Reading an antibody interface with a PqqD family protein

The starting design is an antibody Fv that sits against a largely helical, acidic face of a PqqD family protein from Bacillales. All structures here are computed rather than measured, so read every effect on binding as a prediction.

Target sequence: MKPSRDVFVQYRVINGIKYIMKNYKVFQLDEIGEMIWDSLDGETTLQQIAEKVANTYDVDVETVHNDVEVYIQELLEKKLIEVE

Starting design: VH: EVQLLESGGGLVQPGGSLRLSCAASGFTLNTGGASWVRQAPGKGLEWVSSIYFNNGRTYYADSVKGRFTISRDNSKNTLYLQMNSLRAEDTAVYYCARLTHLPGGVFYVMDVWGQGTTVTVSS VL: QAVLTQPASLSASPGASASLTCTLRSGINVGKKFIYWYQQKPGSPPQYLLRYHSDSLKQQGSGVPSRFSGSKDASANAGILLISGLQSEDEADYYCMILHKSGWVFGGGTKLTVL

A model of the two together, with the target as the first chain:
């Protein structure tokens, strides 16, 4: 899986809080969410994203893969990203 | 209104078995995950096991690997802990806890806990 | 060697501040870890207070007063829970927790007494 950001999603910072939004759906990003969002370029695999997060926060990649998978699924359900 | 309720605790001899149940209400055990955490009398908290609902993966503390099995039944909205080959050191209050992502967050948190059920392993 | 070490007890006066420490084992870098904090009163299950990684990556539990906050002391390799404006209801056991490898690890807990 090589997810990519939807071209119609807007990135906004409101009162220091980062958001991505499309239509009537708003999704807040923390520092990890931004790291994941920035990696969604259509070239980076889910496994590679998980490896980056795992290394940054010193956790087994298998465990982080659970969190990243759920996060990506939520973005897909909200139509904020696409997959081939 | 989100609640977890444990049951199935009791007195059991060493080498015996018990199955603990954790009934969820106000939410469905189909997103996020769940954990069992135990607390021996007068002692601290010890994580026992977790299950993640997106892929069904399970994780266990070294002290219980091979003896305990975490599972869930979506039709009953219930989490289980099957405990085999019980030892005296398994004596504890067993809590179930919901694993969830907080808004905008990635890593899980144990945000909702049940009241616990007591397991006593003694001759 | 324990993964997380907390002092067994701490006392402080009403209205003062308490600083509860959670020291990570040598070889685990506090700078990379989320430190989770839980409060437990006698006869009750633990309740989530907050987690802290950095000022830009932290989260307060629902309904938890802002007088509870997290921080880190990198030189001591420790997470810190600060409770300011201590109230009698803050008397409780406090646990730190981290996600380490594939599992969750709790500290031994600190009993906070408010005198």
């Amino acid at each position: 899986m090589k997810p990519s950001r939807d071209v119609f999603v807007q990135y906004r910072v409101i009162n220091g809080i980062k958001y991505i939004m499309k239509n009537y759906k708003v999704f807040q990003l923390d520092e990890i969410g931004e790291m994941i969002w920035d990696s969604l370029d259509g070239e980076t695999t889910l496994q590679q994203i998980a490896e980056k997060v795992a290394n940054t926060y010193d956790v087994d990649v298998e465990t982080v893969h659970n969190d990243v998978e759920v996060y990506i699924q939520e973005l897909l359900e909200k139509k904020l990203i696409e997959v081939e | 209104e989100v609640q977890l309720l444990e049951s199935g605790g009791g007195l059991v001899q060493p080498g015996g078995s018990l199955r603990l149940s954790c009934a969820a209400s106000g939410f469905t055990l189909n997103t996020g995950g769940a954990s069992w955490v135990r607390q021996a009398p007068g002692k601290g908290l010890e994580w026992v096991s977790s299950i993640y609902f997106n892929n069904g993966r399970t994780y266990y503390a070294d002290s219980v690997k091979g003896r305990f099995t975490i599972s869930r039944d979506n039709s009953k909205n219930t989490l289980y802990l099957q405990m085999n080959s019980l030892r005296a050191e398994d004596t504890a209050v067993y809590y179930c806890a919901r694993l969830t992502h907080l808004p905008g967050g990635v890593f899980y948190v144990m945000d909702v806990w049940g009241q616990g059920t007591t397991v006593t392993v003694s001759s | 060697q324990a993964v997380l070490t907390q002092p067994a007890s701490l006392s402080a006066s009403p209205g003062a501040s308490a600083s509860l420490t959670c020291t990570l084992r040598s070889g685990i870098n506090v700078g990379k870890k989320f430190i989770y904090w839980y409060q437990q009163k006698p006869g009750s299950p633990p309740q989530y207070l907050l987690r802290y990684h950095s000022d830009s990556l932290k989260q307060q539990g629902s309904g938890v007063p802002s007088r509870f906050s997290g921080s880190k002391d990198a030189s001591a390799n420790a997470g810190i829970l600060l409770i300011s404006g201590l109230q009698s209801e803050d008397e409780a056991d406090y646990y730190c927790m981290i996600l380490h490898k594939s599992g969750w690890v709790f500290g031994g807990g600190t009993k906070l007494t408010v005198l």

The prefixes H: and L: mark the binder's heavy and light chains, each numbered sequentially; target residues have no prefix. In CDR-H3, H:Val106 and H:Phe107 lie on a hydrophobic patch around Ile32, joined by L:Phe34 and L:Leu57. CDR-H2 gathers around Asn66, while L:Lys33 in CDR-L1 pairs with Asp58.

1. What happens when H:R57N and H:H101E are made together? Predicted binding is reduced. In CDR-H2, H:Arg57 only grazes the target, and asparagine makes no lasting contact. In CDR-H3, H:His101 rests against Asp67 and Val70; glutamate keeps Val70 but brings a negative charge beside Asp67. Repulsion is a plausible cause, though the mutations are not separated.

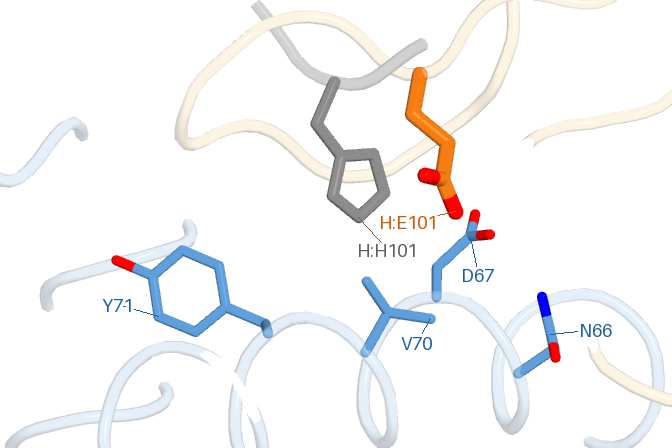
H:H101E is shown near Asp67 and Val70, with the old side chain gray, the new one orange and target residues blue. Dashes in these pictures mark polar contacts in a single prediction; the description keeps to bonds found in a majority of the models.

2. How does H:R57K fare alongside L:S102N? Predicted binding is essentially unchanged. The lysine forms a salt bridge with Glu62, while CDR-L3 position 102 only brushes Asp60 and Thr63 with either side chain. An added charge pair need not bring a net gain.

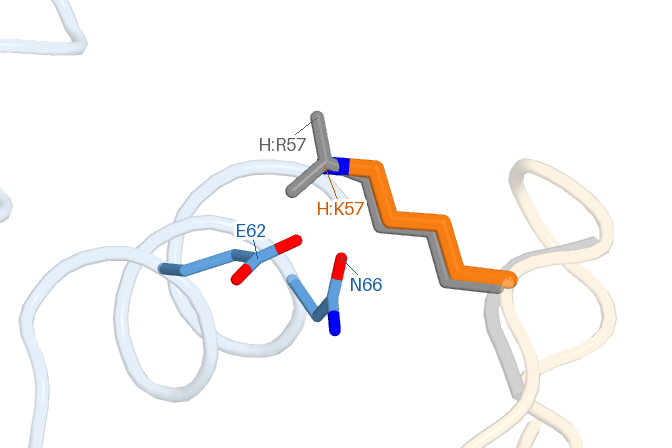
H:R57K is shown with Glu62 and Asn66.

3. What follows from L:K33Q with L:L57K? Predicted binding is greatly reduced. The mutations remove the charge that pairs with Asp58 and a CDR-L2 leucine lying against Asp30, Glu31, Ile32 and Tyr57. Either loss could matter, but the variant cannot be placed reliably, so its contacts are unknown.

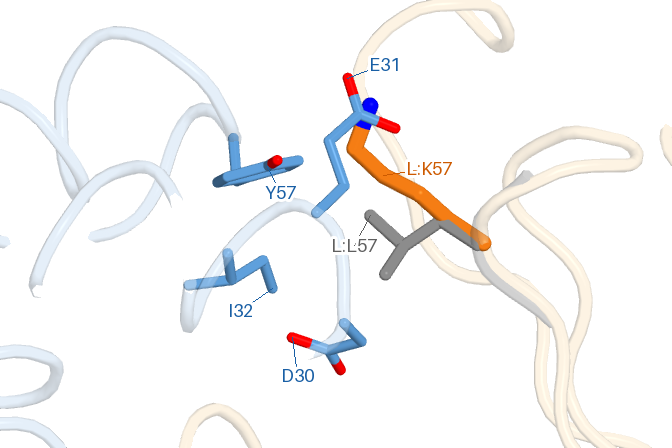
L:L57K is laid onto the earlier design's pose beside Asp30, Glu31, Ile32 and Tyr57.

4. What does H:V106A do on its own? It reduces predicted binding. Valine nestles against Ile32, Ile36, Asp67 and Tyr71, whereas alanine scarcely reaches the surface. The pose shifts, and CDR-H2 loses hydrogen bonds to Asn66 and Glu69, suggesting that valine's bulk helps seat the antibody.

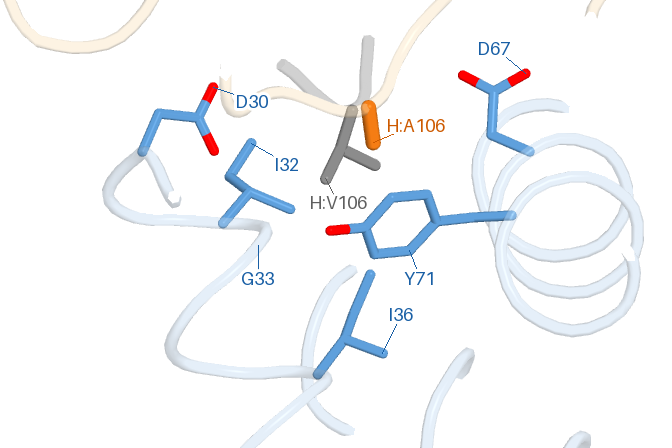
H:V106A is shown among Ile32, Ile36, Asp67 and Tyr71.

5. What about H:H101R with H:G105E? Predicted binding is improved, and both mutations enter the best design so far. Arginine keeps the Val70 contact and reaches Glu74 for a salt bridge, while the H:Gly104 backbone gains a hydrogen bond to Glu74. H:Glu105, like the glycine, only skims Asp30 and Tyr71. The contacts point toward arginine, but the gain belongs to the pair.

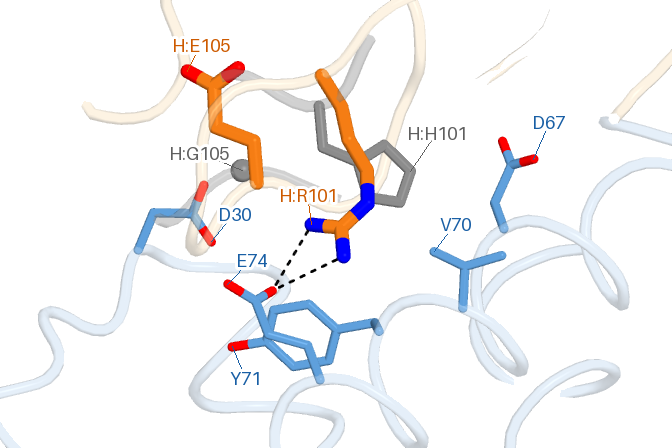
H:H101R and H:G105E are shown with Asp30, Val70, Tyr71 and Glu74.

6. Where does H:R101H combined with H:V106I lead? To reduced predicted binding. Restoring histidine gives up the Glu74 salt bridge. Isoleucine keeps Ile32 and Asp67 but trades Ile36 and Tyr71 for Val68, and neighboring H:Phe107 loses Val53 and Asp67. Lost charge, disturbed packing or both may be responsible.

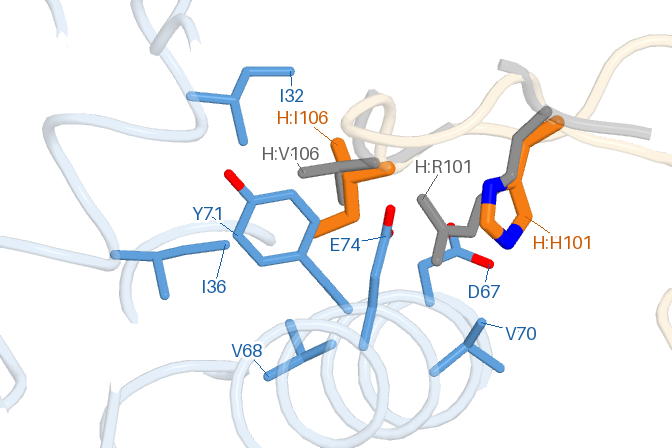
H:V106I and H:R101H are shown with Ile32, Asp67, Val68, Val70 and Glu74.

7. How do H:L29D and H:P103E affect the design? They improve predicted binding, and both are carried forward. CDR-H1 position 29 has no stable target contact before or after. In CDR-H3, the proline grazes Glu74, and the glutamate grazes Glu74 and Lys78. H:Thr31 now meets Val70, but the contacts do not clearly explain the gain.

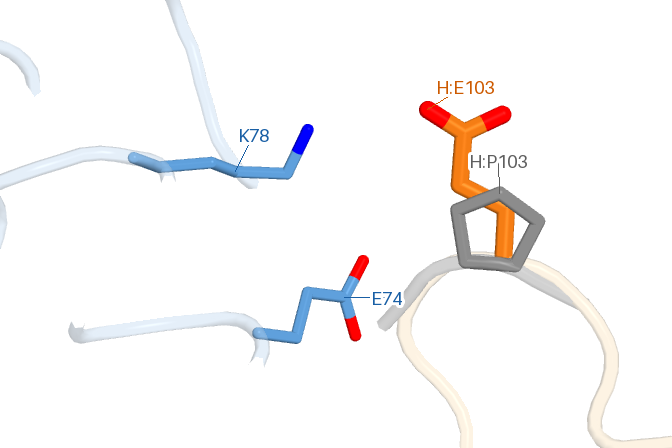
H:P103E is shown with Glu74 and Lys78.

8. What is the effect of L:K33Y alone? Predicted binding is reduced relative to the best design so far. Tyrosine still lies against Asp58 and hydrogen bonds to both its backbone and side chain, but the salt bridge is gone. A neutral hydrogen bond apparently cannot replace lysine's charge here.

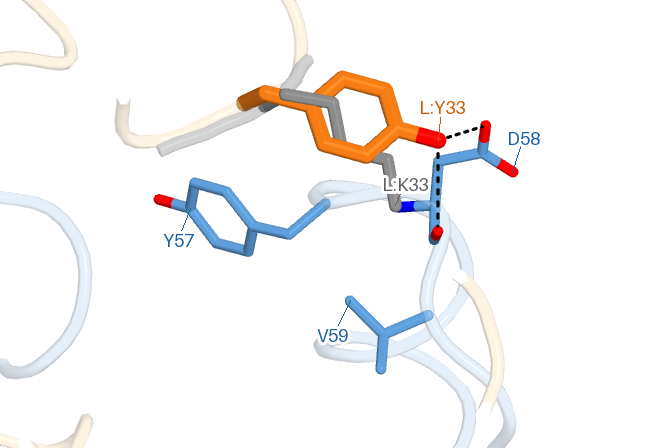
L:K33Y is shown with Tyr57, Asp58 and Val59.

9. And L:K33H together with L:H53T? This pair reduces predicted binding. Histidine, usually uncharged, hydrogen bonds to Asp58 without the salt bridge, consistent with the tyrosine result. In CDR-L2, threonine gives up most of the contact that L:His53 makes with Tyr57, which may add to the cost.

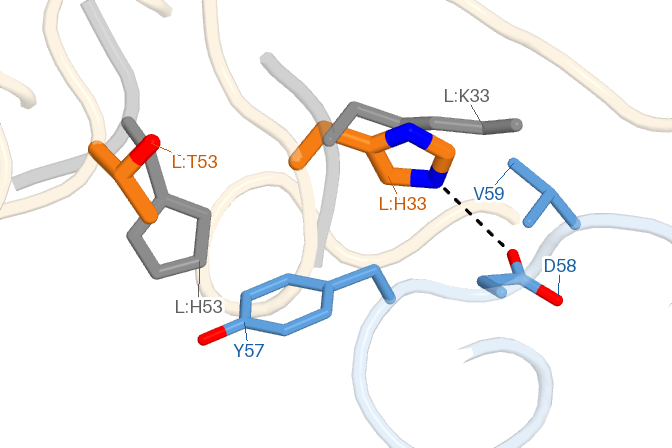
L:K33H and L:H53T are shown with Tyr57, Asp58 and Val59.

10. What comes of two tyrosines, H:R101Y and L:K101Y? The result is reduced predicted binding. H:Tyr101 lies against Val70, Tyr71 and Glu74, exchanging arginine's salt bridge for a hydrogen bond. In CDR-L3, L:Tyr101 preserves lysine's backbone hydrogen bond with Asp60. A preference for positive charge near Glu74 would fit, though this trial does not isolate it.

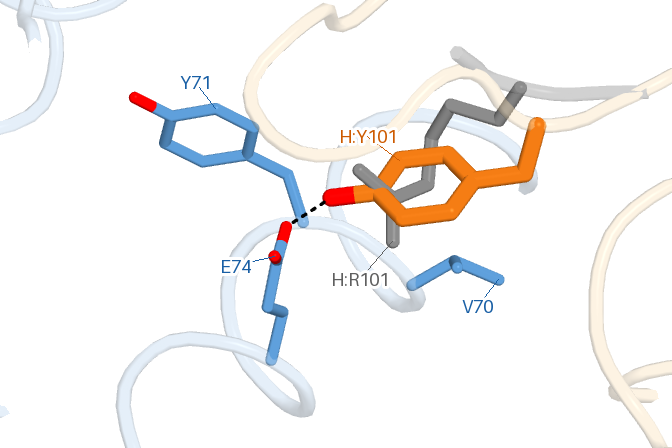
H:R101Y is shown with Val70, Tyr71 and Glu74.

11. How does the design respond to H:N55V and H:Y108D? Its predicted binding is reduced. In CDR-H2, valine cannot supply asparagine's hydrogen bond to Asn66. In CDR-H3, a ring resting on Asp67 becomes a carboxylate that probably repels it. Either change could account for the decline.

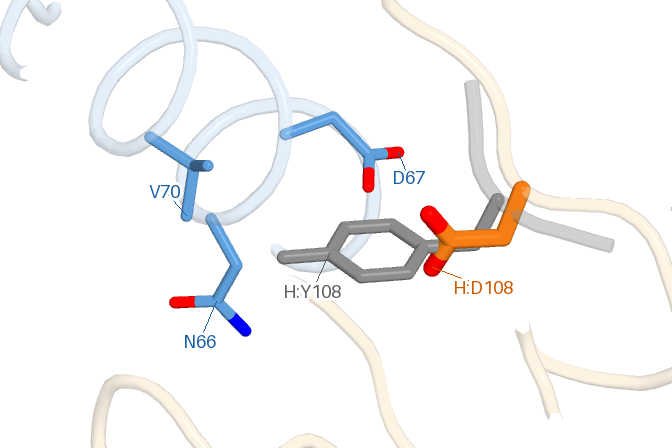
H:Y108D is shown with Asn66, Asp67 and Val70.

12. What do H:R57K and L:S102N do when retried on the best design so far? They leave predicted binding about the same, and neither is kept. Here H:Arg57 hydrogen bonds to the Glu62 backbone, and lysine swaps that for a salt bridge, perhaps an even trade. L:Asn102, like serine, hardly engages Asp60 or Thr63.

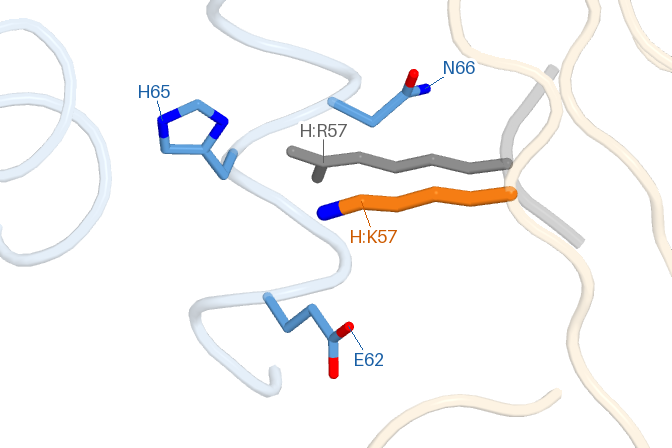
H:R57K is shown with Glu62, His65 and Asn66.

13. What if H:Y52I accompanies H:F107A? Predicted binding is sharply reduced. H:Phe107 spans Ile32, Val53, Tyr57, Val64 and Asp67; alanine holds none of them, probably leaving a hydrophobic hollow unfilled. In CDR-H2, isoleucine also loses tyrosine's contact with Asn66, so the cost cannot be assigned to one ring.

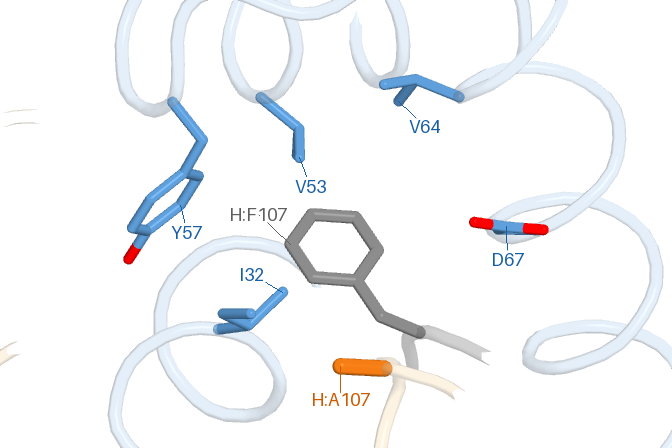
H:F107A is shown with Ile32, Val53, Tyr57, Val64 and Asp67.

14. How about H:T31L with H:F107R? There is a large reduction in predicted binding. Arginine finds a salt bridge with Asp67 but abandons phenylalanine's hydrophobic contacts. Leucine loses threonine's contact with Val70, and the bridge from L:Lys33 to Asp58 also disappears. Even on an acidic face, positive charge seems a poor substitute for nonpolar packing.

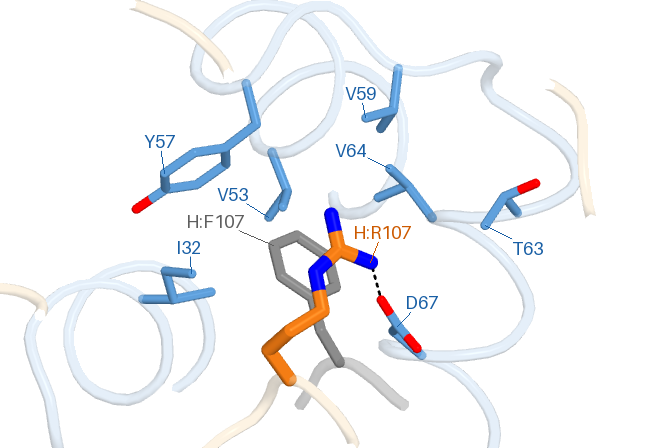
H:F107R is shown with Ile32, Val53, Tyr57, Val64 and Asp67.

15. What does L:L99W change? Predicted binding is improved, and the mutation is kept. This CDR-L3 leucine touches Val59 and Thr63; tryptophan keeps Thr63 and hydrogen bonds to Asp60. New hydrogen bonds also link L:Ser102 to Asp60 and H:Tyr59 to Thr63. This network plausibly outweighs the losses, which include the contact between H:Tyr52 and Asn66.

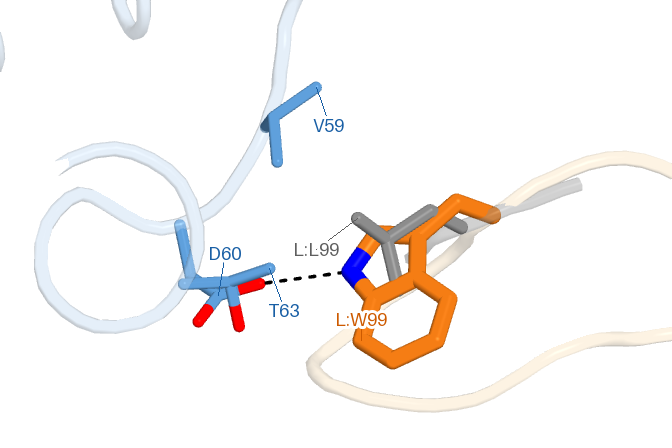
L:L99W is shown with Val59, Asp60 and Thr63.

The best design overall carries H:L29D, H:H101R, H:P103E, H:G105E and L:L99W. Its predicted binding is greatly improved over the start, and its interface is modeled with confidence.

Final design: VH: EVQLLESGGGLVQPGGSLRLSCAASGFTDNTGGASWVRQAPGKGLEWVSSIYFNNGRTYYADSVKGRFTISRDNSKNTLYLQMNSLRAEDTAVYYCARLTRLEGEVFYVMDVWGQGTTVTVSS VL: QAVLTQPASLSASPGASASLTCTLRSGINVGKKFIYWYQQKPGSPPQYLLRYHSDSLKQQGSGVPSRFSGSKDASANAGILLISGLQSEDEADYYCMIWHKSGWVFGGGTKLTVL

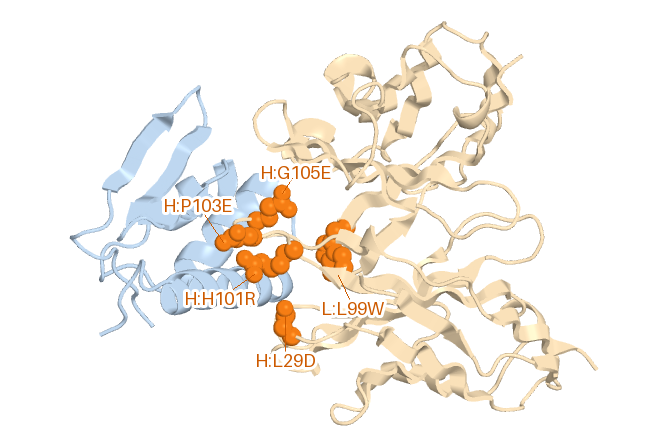
The final complex is shown with the target pale blue, the binder pale orange and side chains that differ from the start as orange spheres.

What does this target want from a binder? The predictions favor a hydrophobic center around Ile32 and Tyr57, filled by the ring of H:Phe107, the branched H:Val106 and probably L:Leu57. Around it they favor positive side chains facing particular acids, L:Lys33 at Asp58 and H:Arg101 at Glu74, with hydrogen bonds from L:Trp99 to Asp60 and probably H:Asn55 to Asn66. Single mutations support H:Val106, L:Lys33 and L:Trp99; the rest is inferred from pairs.

The predictions disfavor shrinking or charging the center, replacing those two salt bridges with neutral contacts, and placing acids beside Asp67. Acidic residues appear tolerated at the margins, where H:Glu103 pairs with Lys78 in the final design despite lying near Glu74.